# A nanobody against a Janthinobacterium acetyltransferase

The target is a GCN5 family acetyltransferase from Janthinobacterium sp. 1_2014MBL_MicDiv: MKNITVEYRHNFPLDPVDVVRVFDQSGIKRPTDNLPRIARMFAAPCLLLSAWVDNELVGLSRSLTDYAYCCYLSDLAVNRQYQGLGIGKELVKRTQAIIGDEVSLILLAAPDAMSYYPTLDFELAGNAYVVRRKR

The starting binder is a nanobody (VHH): QVQLVESGGGLVQAGGSLRLSCAASGSIRRLPQVGWYRQAPGKQREVVATSLRDGRINYADSVKGRFTISRDNDKNTVDLQMNNLKPEDTADYYCRALEAESEGTFKEYWGQGTQVTVSS

Predicted structure:
């Protein structure tokens, strides 16, 4: 029998190999067969929050923000072994606390997550437009 | 605390079915997560299926459409129905449960495992 304690870190550097592992373990669809691309994503300036159990990365949120007006939450991923424990909610809550009340938090929900984000007080934005990436 | 005992493992031919059952010594109704994991010889233990308290169910891509997890909160059991079994499903299968202890802290319980062998 082992206790699980979740620890959170702010802007703690992540090894791209560990990021790939968490993305795959979470079921999020990211280009994890392209490690250089993952490394470029995480090398860009970002708001990075991570969740850890026994020094193993188990969850992360990566956002792009100016800390003044807008914040795009690009990745929210939690290892399936640790889903249902409130980790995703805590990562979002900590993101909101850091960006403050003057910054909009924006995301595009995967189809299977459309019911999740309203439980975190997101409202549906009817005025969003996207040009999809081709790769 | 919570003790988990697996049953239902055995030898089965490819294409066959098995039902694994995990009996818990206590209530599973409010457990944040219960699930099934497996470990093949020489490989790391991997998630097979999880059932969350809020009703969400997750499957590994390799078993999606073939395996079904079910939670019976009255009998305190977690079952894994495995259909269309393949030789690559050969592994020790483990039941796992997480119990909330305090804010951000959870207790982890594992069963002792049950062996599934799928012959070609």
């Amino acid at each position: 029998m082992k206790n699980i304690t979740v620890e959170y870190r702010h802007n703690f550097p992540l090894d791209p190999v560990d990021v790939v592992r968490v993305f795959d373990q979470s079921g999020i669809k990211r280009p994890t067969d392209n490690l250089p691309r993952i490394a470029r994503m995480f090398a860009a300036p970002c708001l990075l929050l991570s969740a850890w159990v026994d020094n193993e990365l188990v969850g992360l949120s990566r956002s792009l923000t100016d800390y003044a007006y807008c914040c795009y939450l690009s990745d929210l991923a939690v290892n399936r072994q640790y889903q249902g424990l409130g980790i995703g909610k805590e990562l979002v809550k900590r993101t909101q606390a850091i960006i403050g009340d003057e910054v909009s938090l924006i995301l595009l929900a995967a189809p299977d997550a459309m019911s999740y984000y309203p439980t975190l007080d997101f409202e549906l934005a009817g005025n969003a437009y996207v040009v999809r990436r081709k790769r | 605390q919570v003790q988990l005992v697996e049953s239902g493992g055995g030898l089965v031919q490819a294409g066959g079915s098995l039902r694994l059952s995990c009996a818990a010594s206590g209530s599973i109704r409010r457990l944040p997560q219960v699930g099934w994991y497996r470990q093949a010889p020489g490989k790391q233990r991997e998630v097979v299926a999880t059932s969350l308290r809020d009703g969400r169910i997750n499957y590994a891509d390799s078993v999606k459409g073939r395996f079904t997890i079910s939670r019976d909160n009255d009998k305190n059991t977690v079952d894994l129905q495995m259909n269309n079994l393949k030789p690559e499903d050969t592994a020790d299968y483990y039941c796992r449960a997480l119990e909330a202890e305090s804010e951000g802290t959870f207790k982890e319980y594992w069963g002792q495992g049950t062996q599934v062998t799928v012959s070609s």

The site has two parts. The target's N-terminal segment, Met1 to Val6, pairs with the nanobody's CDR3 through backbone hydrogen bonds, as neighbouring β-strands do. Beside it, the target's Arg80–Gly86 loop meets all three CDRs and part of the framework.

All structures and binding effects here are computed, not measured. Numbering is sequential along each chain, not by an antibody scheme. Substitutions are always in the nanobody, and each mutant is compared with the parent sequence, the best design up to that point.

## Gln33Asn + Phe106Tyr + Lys107Tyr

Gln33 in CDR1 hydrogen-bonds to the backbone of target Arg80, Gln81 and Gln83. In CDR3, Phe106 pairs with target Ile4 and leans on Leu85, while Lys107 touches target Met1. The mutant is inferior by the score. It has no reliably modelled binding position, and the three effects cannot be separated.

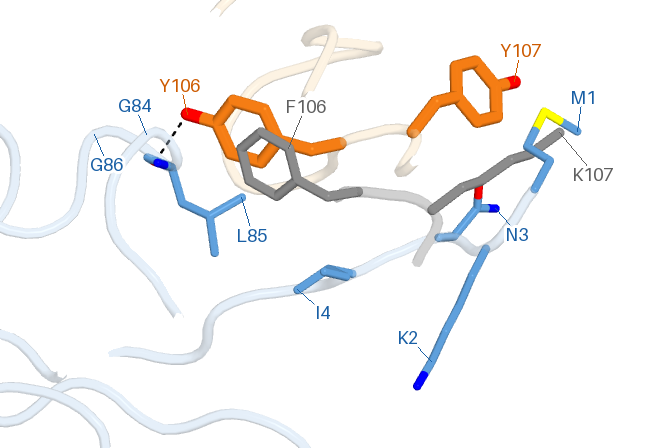
Phe106Tyr and Lys107Tyr near target Met1–Ile4 and Gly84–Gly86, with old side chains gray, new ones orange and target residues blue. Dashes in these pictures mark polar contacts in a single prediction; the description keeps to bonds found in a majority of the models.

## Leu98Phe

Leu98 in CDR3 makes a hydrophobic contact with target Leu85. Predicted affinity decreases with phenylalanine here. The model cannot settle on a complex, perhaps because the larger, rigid ring is hard to accommodate among these particular neighbours.

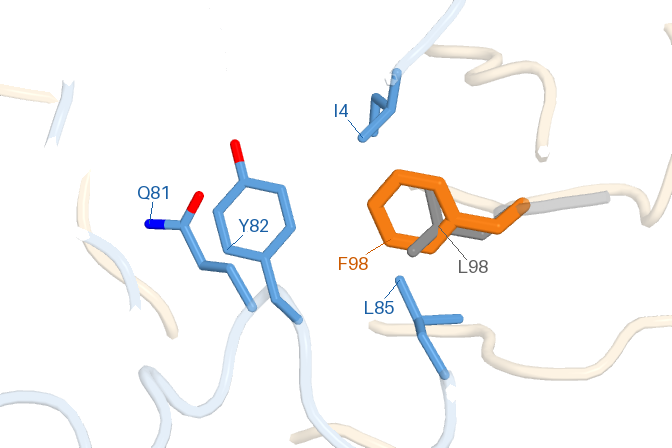
Leu98Phe, laid onto the parent's pose, with target Ile4, Gln81, Tyr82 and Leu85.

## Phe106Asp

Phe106 touches both parts of the site, target Ile4 through its backbone and Leu85 through its ring. By the model, the aspartate mutant is less likely to bind. Its placement is uncertain, but a carboxylate is costly to desolvate and probably a poor partner for leucine.

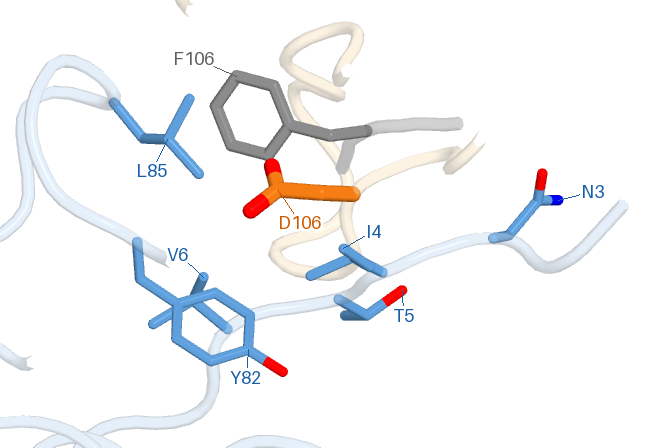
Phe106Asp, laid onto the parent's pose, with target Asn3–Val6, Tyr82 and Leu85.

## Thr105Asp

Thr105 in CDR3 only grazes target Asn3, Ile4 and Thr5. Replacing it lowers predicted affinity, and no dependable complex emerges. Such light contacts explain little, though β-branched threonine favors an extended strand and aspartate does not, so the pairing may suffer.

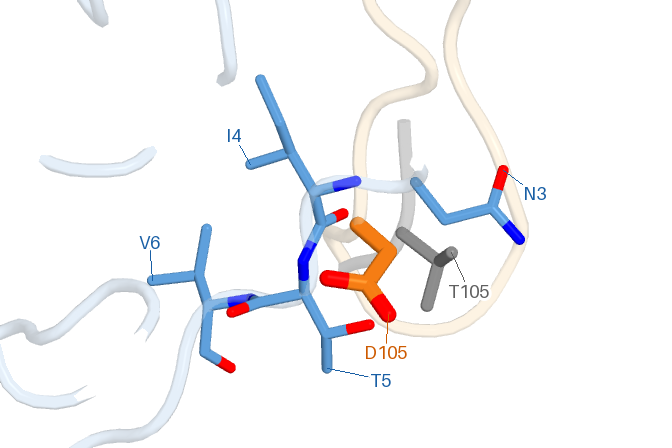
Thr105Asp, laid onto the parent's pose, beside target Asn3–Val6.

## Arg96Thr + Gly104Val + Glu108Lys

In CDR3, Arg96 hydrogen-bonds to the backbone of target Gln81. Gly104 pairs with target Val6, and Glu108 pairs with target Lys2 while touching Ile4. This mutant is inferior by the score and cannot be placed with confidence. Threonine is probably too short to replace the arginine, and the new lysine may be unwelcome near target Lys2, but neither change is isolated.

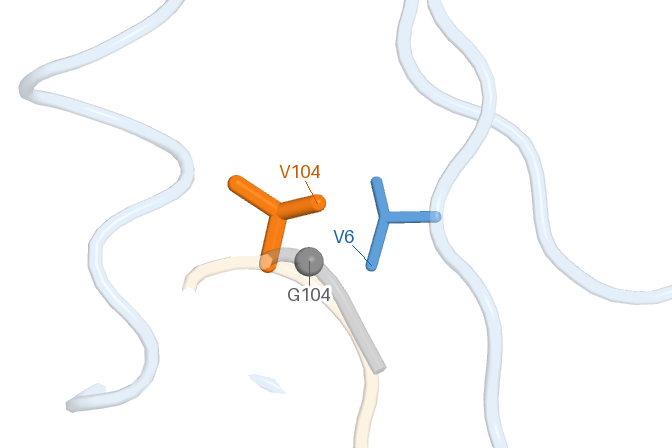
Gly104Val, laid onto the parent's pose, next to target Val6.

## Ala100Arg

Ala100 in CDR3 has no persistent contact with the target. Predicted affinity increases, and the mutant becomes the parent sequence. The arginine has no consistent partner in this complex either, so the contacts leave the gain unexplained.

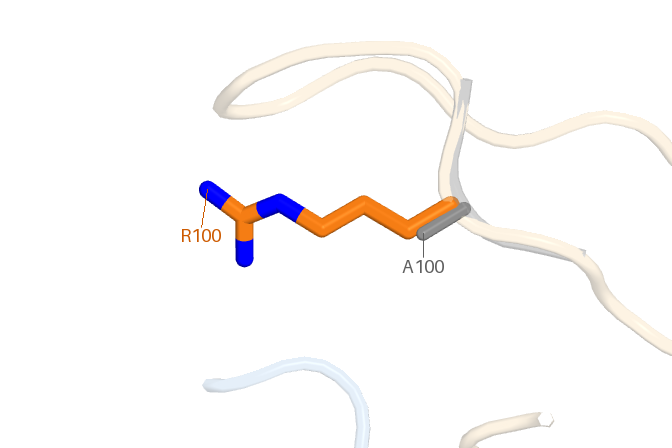
Ala100Arg, with no target residue close enough to be drawn.

## Leu52Thr

Leu52 in CDR2 rests against target Gln83 and Gly84. The score is essentially unchanged, and the parent stays. Threonine keeps only the Gly84 contact, suggesting that a large hydrophobic group adds little against this polar stretch.

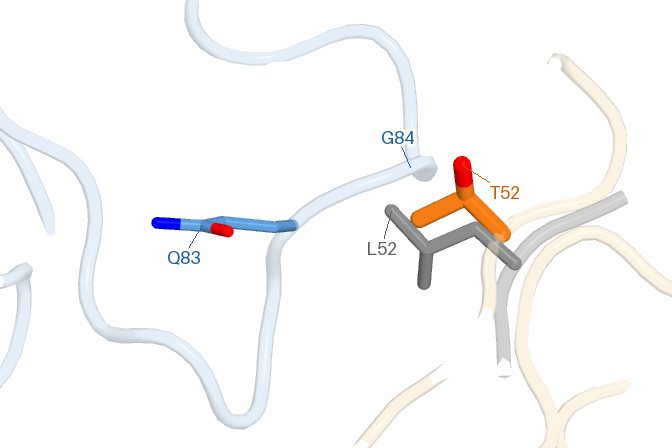
Leu52Thr beside target Gln83 and Gly84.

## Gln33Asn + Arg53Leu

Gln33 bonds to the target backbone at Arg80, Gln81 and Gln83, whereas Arg53 in CDR2 has no lasting target contact. This mutant is more likely to bind, by the model, and both substitutions carry forward. Asn33 retains the bonds to target Arg80 and Gln83, and Leu53 gains no steady partner. A shorter amide may cost less flexibility to fix in place, but the benefit could come from either substitution.

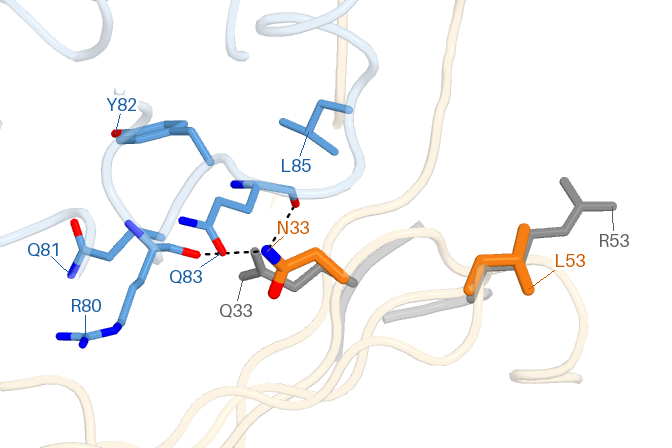
Gln33Asn and Arg53Leu, with target Arg80–Gln83 and Leu85.

## Thr50Tyr + Arg96Lys + Glu101Gly

Thr50 in CDR2 brushes target Arg80, and Glu101 in CDR3 brushes target Asn3. Arg96 lies against target Gln81 and bonds to its backbone. Predicted affinity decreases sharply, leaving no trustworthy bound arrangement. Lysine keeps the charge but may not reproduce the guanidinium's hydrogen-bond geometry; the bulky tyrosine or flexible glycine could also be responsible.

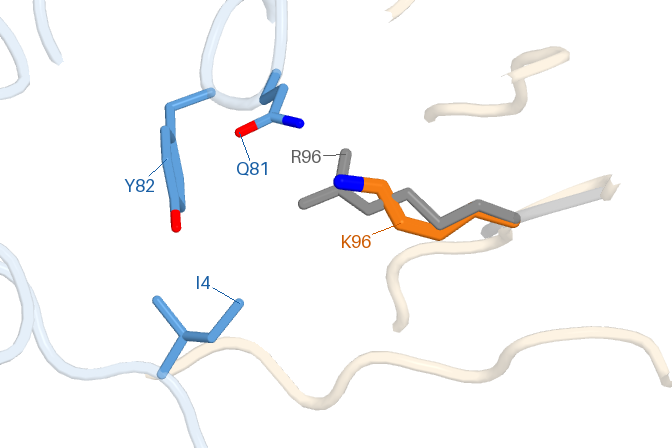
Arg96Lys, laid onto the parent's pose, with target Ile4, Gln81 and Tyr82.

## Arg56Lys + Leu98Phe + Phe106Tyr

Arg56 in CDR2 touches target Tyr116. Leu98 and Phe106 both contact target Leu85, and Phe106 also pairs with Ile4. The mutant is about level with the parent by the score and is not adopted.

Lys56 bonds to target Gln83, Phe98 reaches target Tyr82 as well as Leu85, and Tyr106 adds a bond to the Leu85 backbone. Meanwhile, Asn33 loses its bond to target Arg80, and Arg96's bond to target Gln81 is no longer to the backbone. Gains and losses may cancel, and the cost of Phe98 appears to depend on its background.

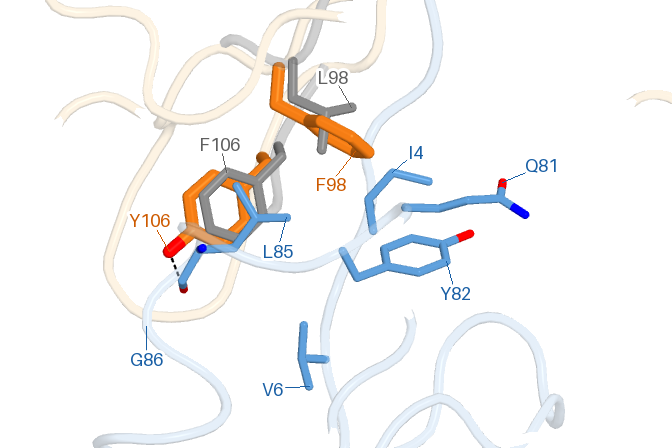
Phe106Tyr and Leu98Phe among target Ile4, Val6, Gln81, Tyr82, Leu85 and Gly86.

## Gly104Asn

Gly104 pairs with the backbone of target Val6 at one end of the strand. The asparagine mutant is superior by the score and takes over as parent. It keeps the same pairing and adds no contact. Asparagine may restrain the loop while still permitting glycine-like turn conformations, which valine, tried earlier in combination, adopts poorly.

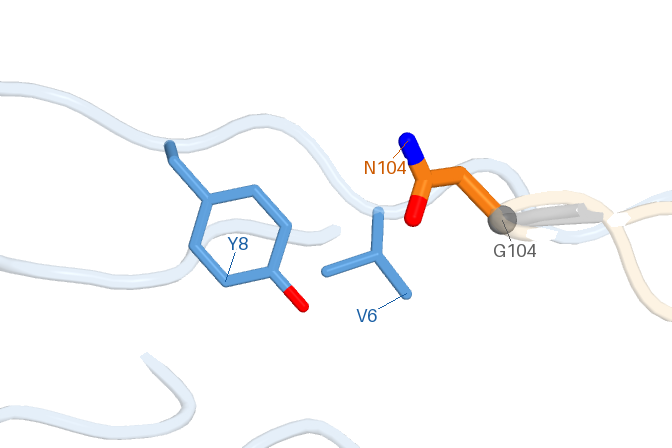
Gly104Asn near target Val6 and Tyr8.

## Leu52Ala + Glu108Tyr + Tyr109Phe

Leu52 covers target Gln83 and Gly84. Glu108 pairs with target Lys2 and lies against both Lys2 and Ile4, while Tyr109 touches target Met1. The model makes this mutant much less likely to bind.

The contacts hardly account for so large a drop. Ala52 loses target Gly84, but Tyr108 and Phe109 keep their predecessors' partners, and framework Tyr37 and Val47 even gain contacts with the target loop. Losing a negative charge near target Lys2 is one possible cause.

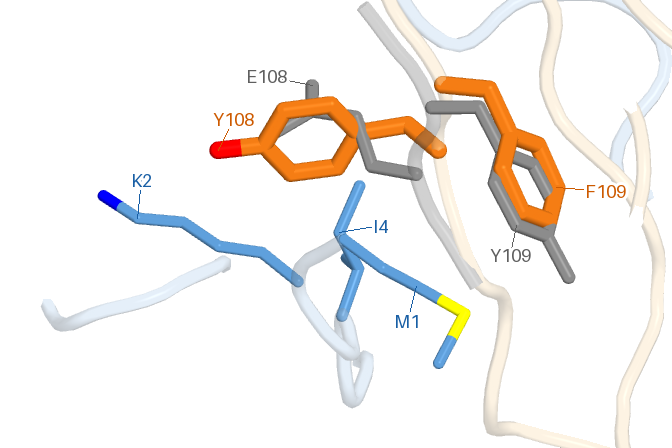
Glu108Tyr and Tyr109Phe against target Met1, Lys2 and Ile4.

## Asn33Gln + Leu52Arg + Asn58Tyr

In this parent, Asn33 bonds to the backbone of target Arg80, Gln81 and Gln83, and Leu52 touches target Gln83 and Gly84. Asn58 in CDR2 contacts target Arg80 and bonds to Gln83. Predicted affinity barely moves, so the parent is retained.

Gln33 lacks the bond to target Gln81, Arg52 keeps both neighbours, and Tyr58 holds target Arg80 without the Gln83 bond. Glu108 also loses its packing against target Lys2. These interactions are apparently dispensable or compensated here.

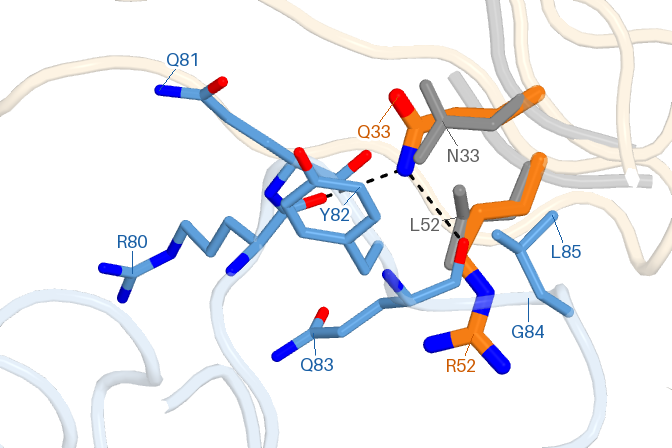
Asn33Gln and Leu52Arg along target Arg80–Leu85.

## Leu52Thr + Arg56Lys + Lys107Tyr

Leu52 sits against target Gln83 and Gly84, Arg56 now only skims target Gly84, and Lys107 touches target Met1. Predicted affinity rises, and all three substitutions enter the parent sequence.

Thr52 keeps both contacts, Lys56 settles against target Gln83, and Tyr107 spans target Met1 and Asn3. Framework Val47 gains target Arg80, while Glu108 loses its packing against target Lys2. Tyrosine suits a β-strand and offers a broad surface, so it may contribute, but it was never tried alone and also appeared in an inferior mutant.

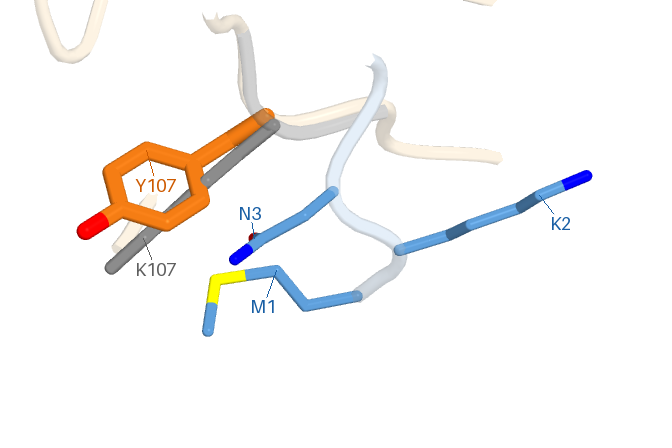
Lys107Tyr alongside target Met1, Lys2 and Asn3.

## Pro32Ala + Thr52Leu + Phe106Leu

Pro32 in CDR1 touches target Leu85, and Thr52 touches target Gln83 and Gly84. Phe106 pairs with target Ile4 and contacts Val6 and Leu85. By the model, this mutant is about as likely to bind as the parent, which stays.

Ala32 and Leu52 keep the same partners. Leu106 preserves the pairing and nestles among target Ile4, Val6, Tyr82 and Leu85. Lys56 gains a bond to target Gln83 as Asn58 loses one. Hydrophobic character at 106 seems more important than aromaticity.

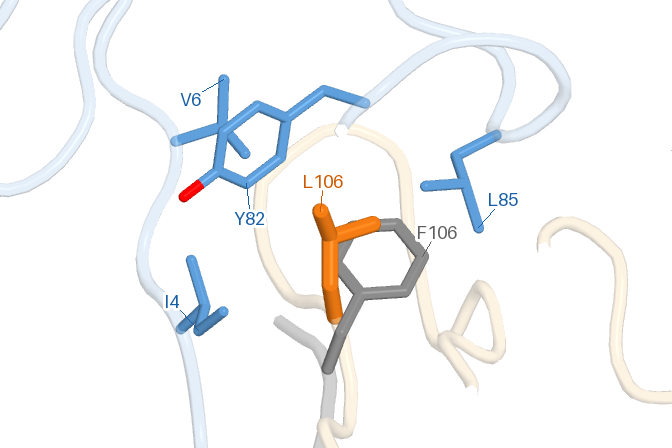
Phe106Leu among target Ile4, Val6, Tyr82 and Leu85.

## Asn33Gln + Phe106Tyr

Asn33 bonds to the backbone of target Arg80 and Gln83, while Phe106 pairs with target Ile4 and touches Val6 and Leu85. The mutant is far inferior by the score.

Gln33 keeps both bonds. Tyr106 keeps the pairing and bonds to the target Leu85 backbone, but its ring trades Val6 for Ile4, and Thr105 shifts from target Thr5 to Asn3. Accommodating the hydroxyl may disturb the strand. Each substitution was tolerated in another combination, however, so the penalty probably depends on context.

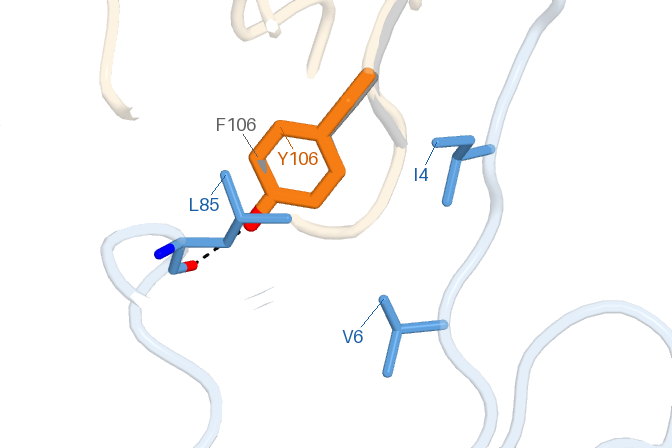
Phe106Tyr with target Ile4, Val6 and Leu85.

## What the predictions favor

The best design carries Gln33Asn + Leu52Thr + Arg53Leu + Arg56Lys + Ala100Arg + Gly104Asn + Lys107Tyr: QVQLVESGGGLVQAGGSLRLSCAASGSIRRLPNVGWYRQAPGKQREVVATSTLDGKINYADSVKGRFTISRDNDKNTVDLQMNNLKPEDTADYYCRALERESENTFYEYWGQGTQVTVSS

Its predicted affinity is far above that of the starting nanobody, and its interface is modelled with confidence. Here Arg100 does find a partner, hydrogen-bonding to the backbone of target Leu85.

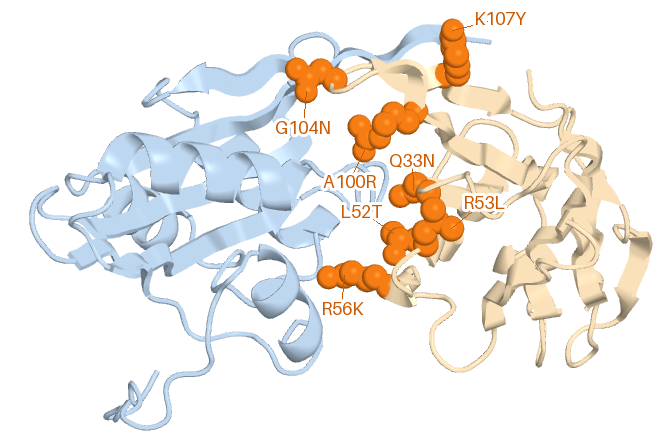
The final complex, with the target pale blue, the nanobody pale orange and side chains that differ from the start as orange spheres.

The predictions favor a CDR3 that pairs with target Lys2, Ile4 and Val6 through nanobody positions 108, 106 and 104. Asparagine is preferred to glycine at 104, and threonine to aspartate at 105. Position 106 wants a hydrophobic side chain facing target Val6 and Leu85: phenylalanine, or leucine in the combination tried. Leucine is the safer choice at 98, arginine helps at 100, and Tyr107 and Tyr109 cover target Met1.

Against the target's Arg80–Gln83 backbone, the model favors hydrogen-bond donors: an amide at nanobody position 33, asparagine in the best design, and arginine at 96. CDR2 appears more permissive, with threonine, leucine and arginine all accommodated at 52.

Avoid aspartate at nanobody positions 105 and 106, and treat Tyr106 with caution, since no mutant carrying it improves despite the extra hydrogen bond it can make. Arg96 and Glu108 are worth keeping because every mutant replacing either is predicted to be worse, although all of those carry other substitutions too. Nanobody Glu103 remains close to the like-charged target Glu90, a possible repulsion that no mutant tests.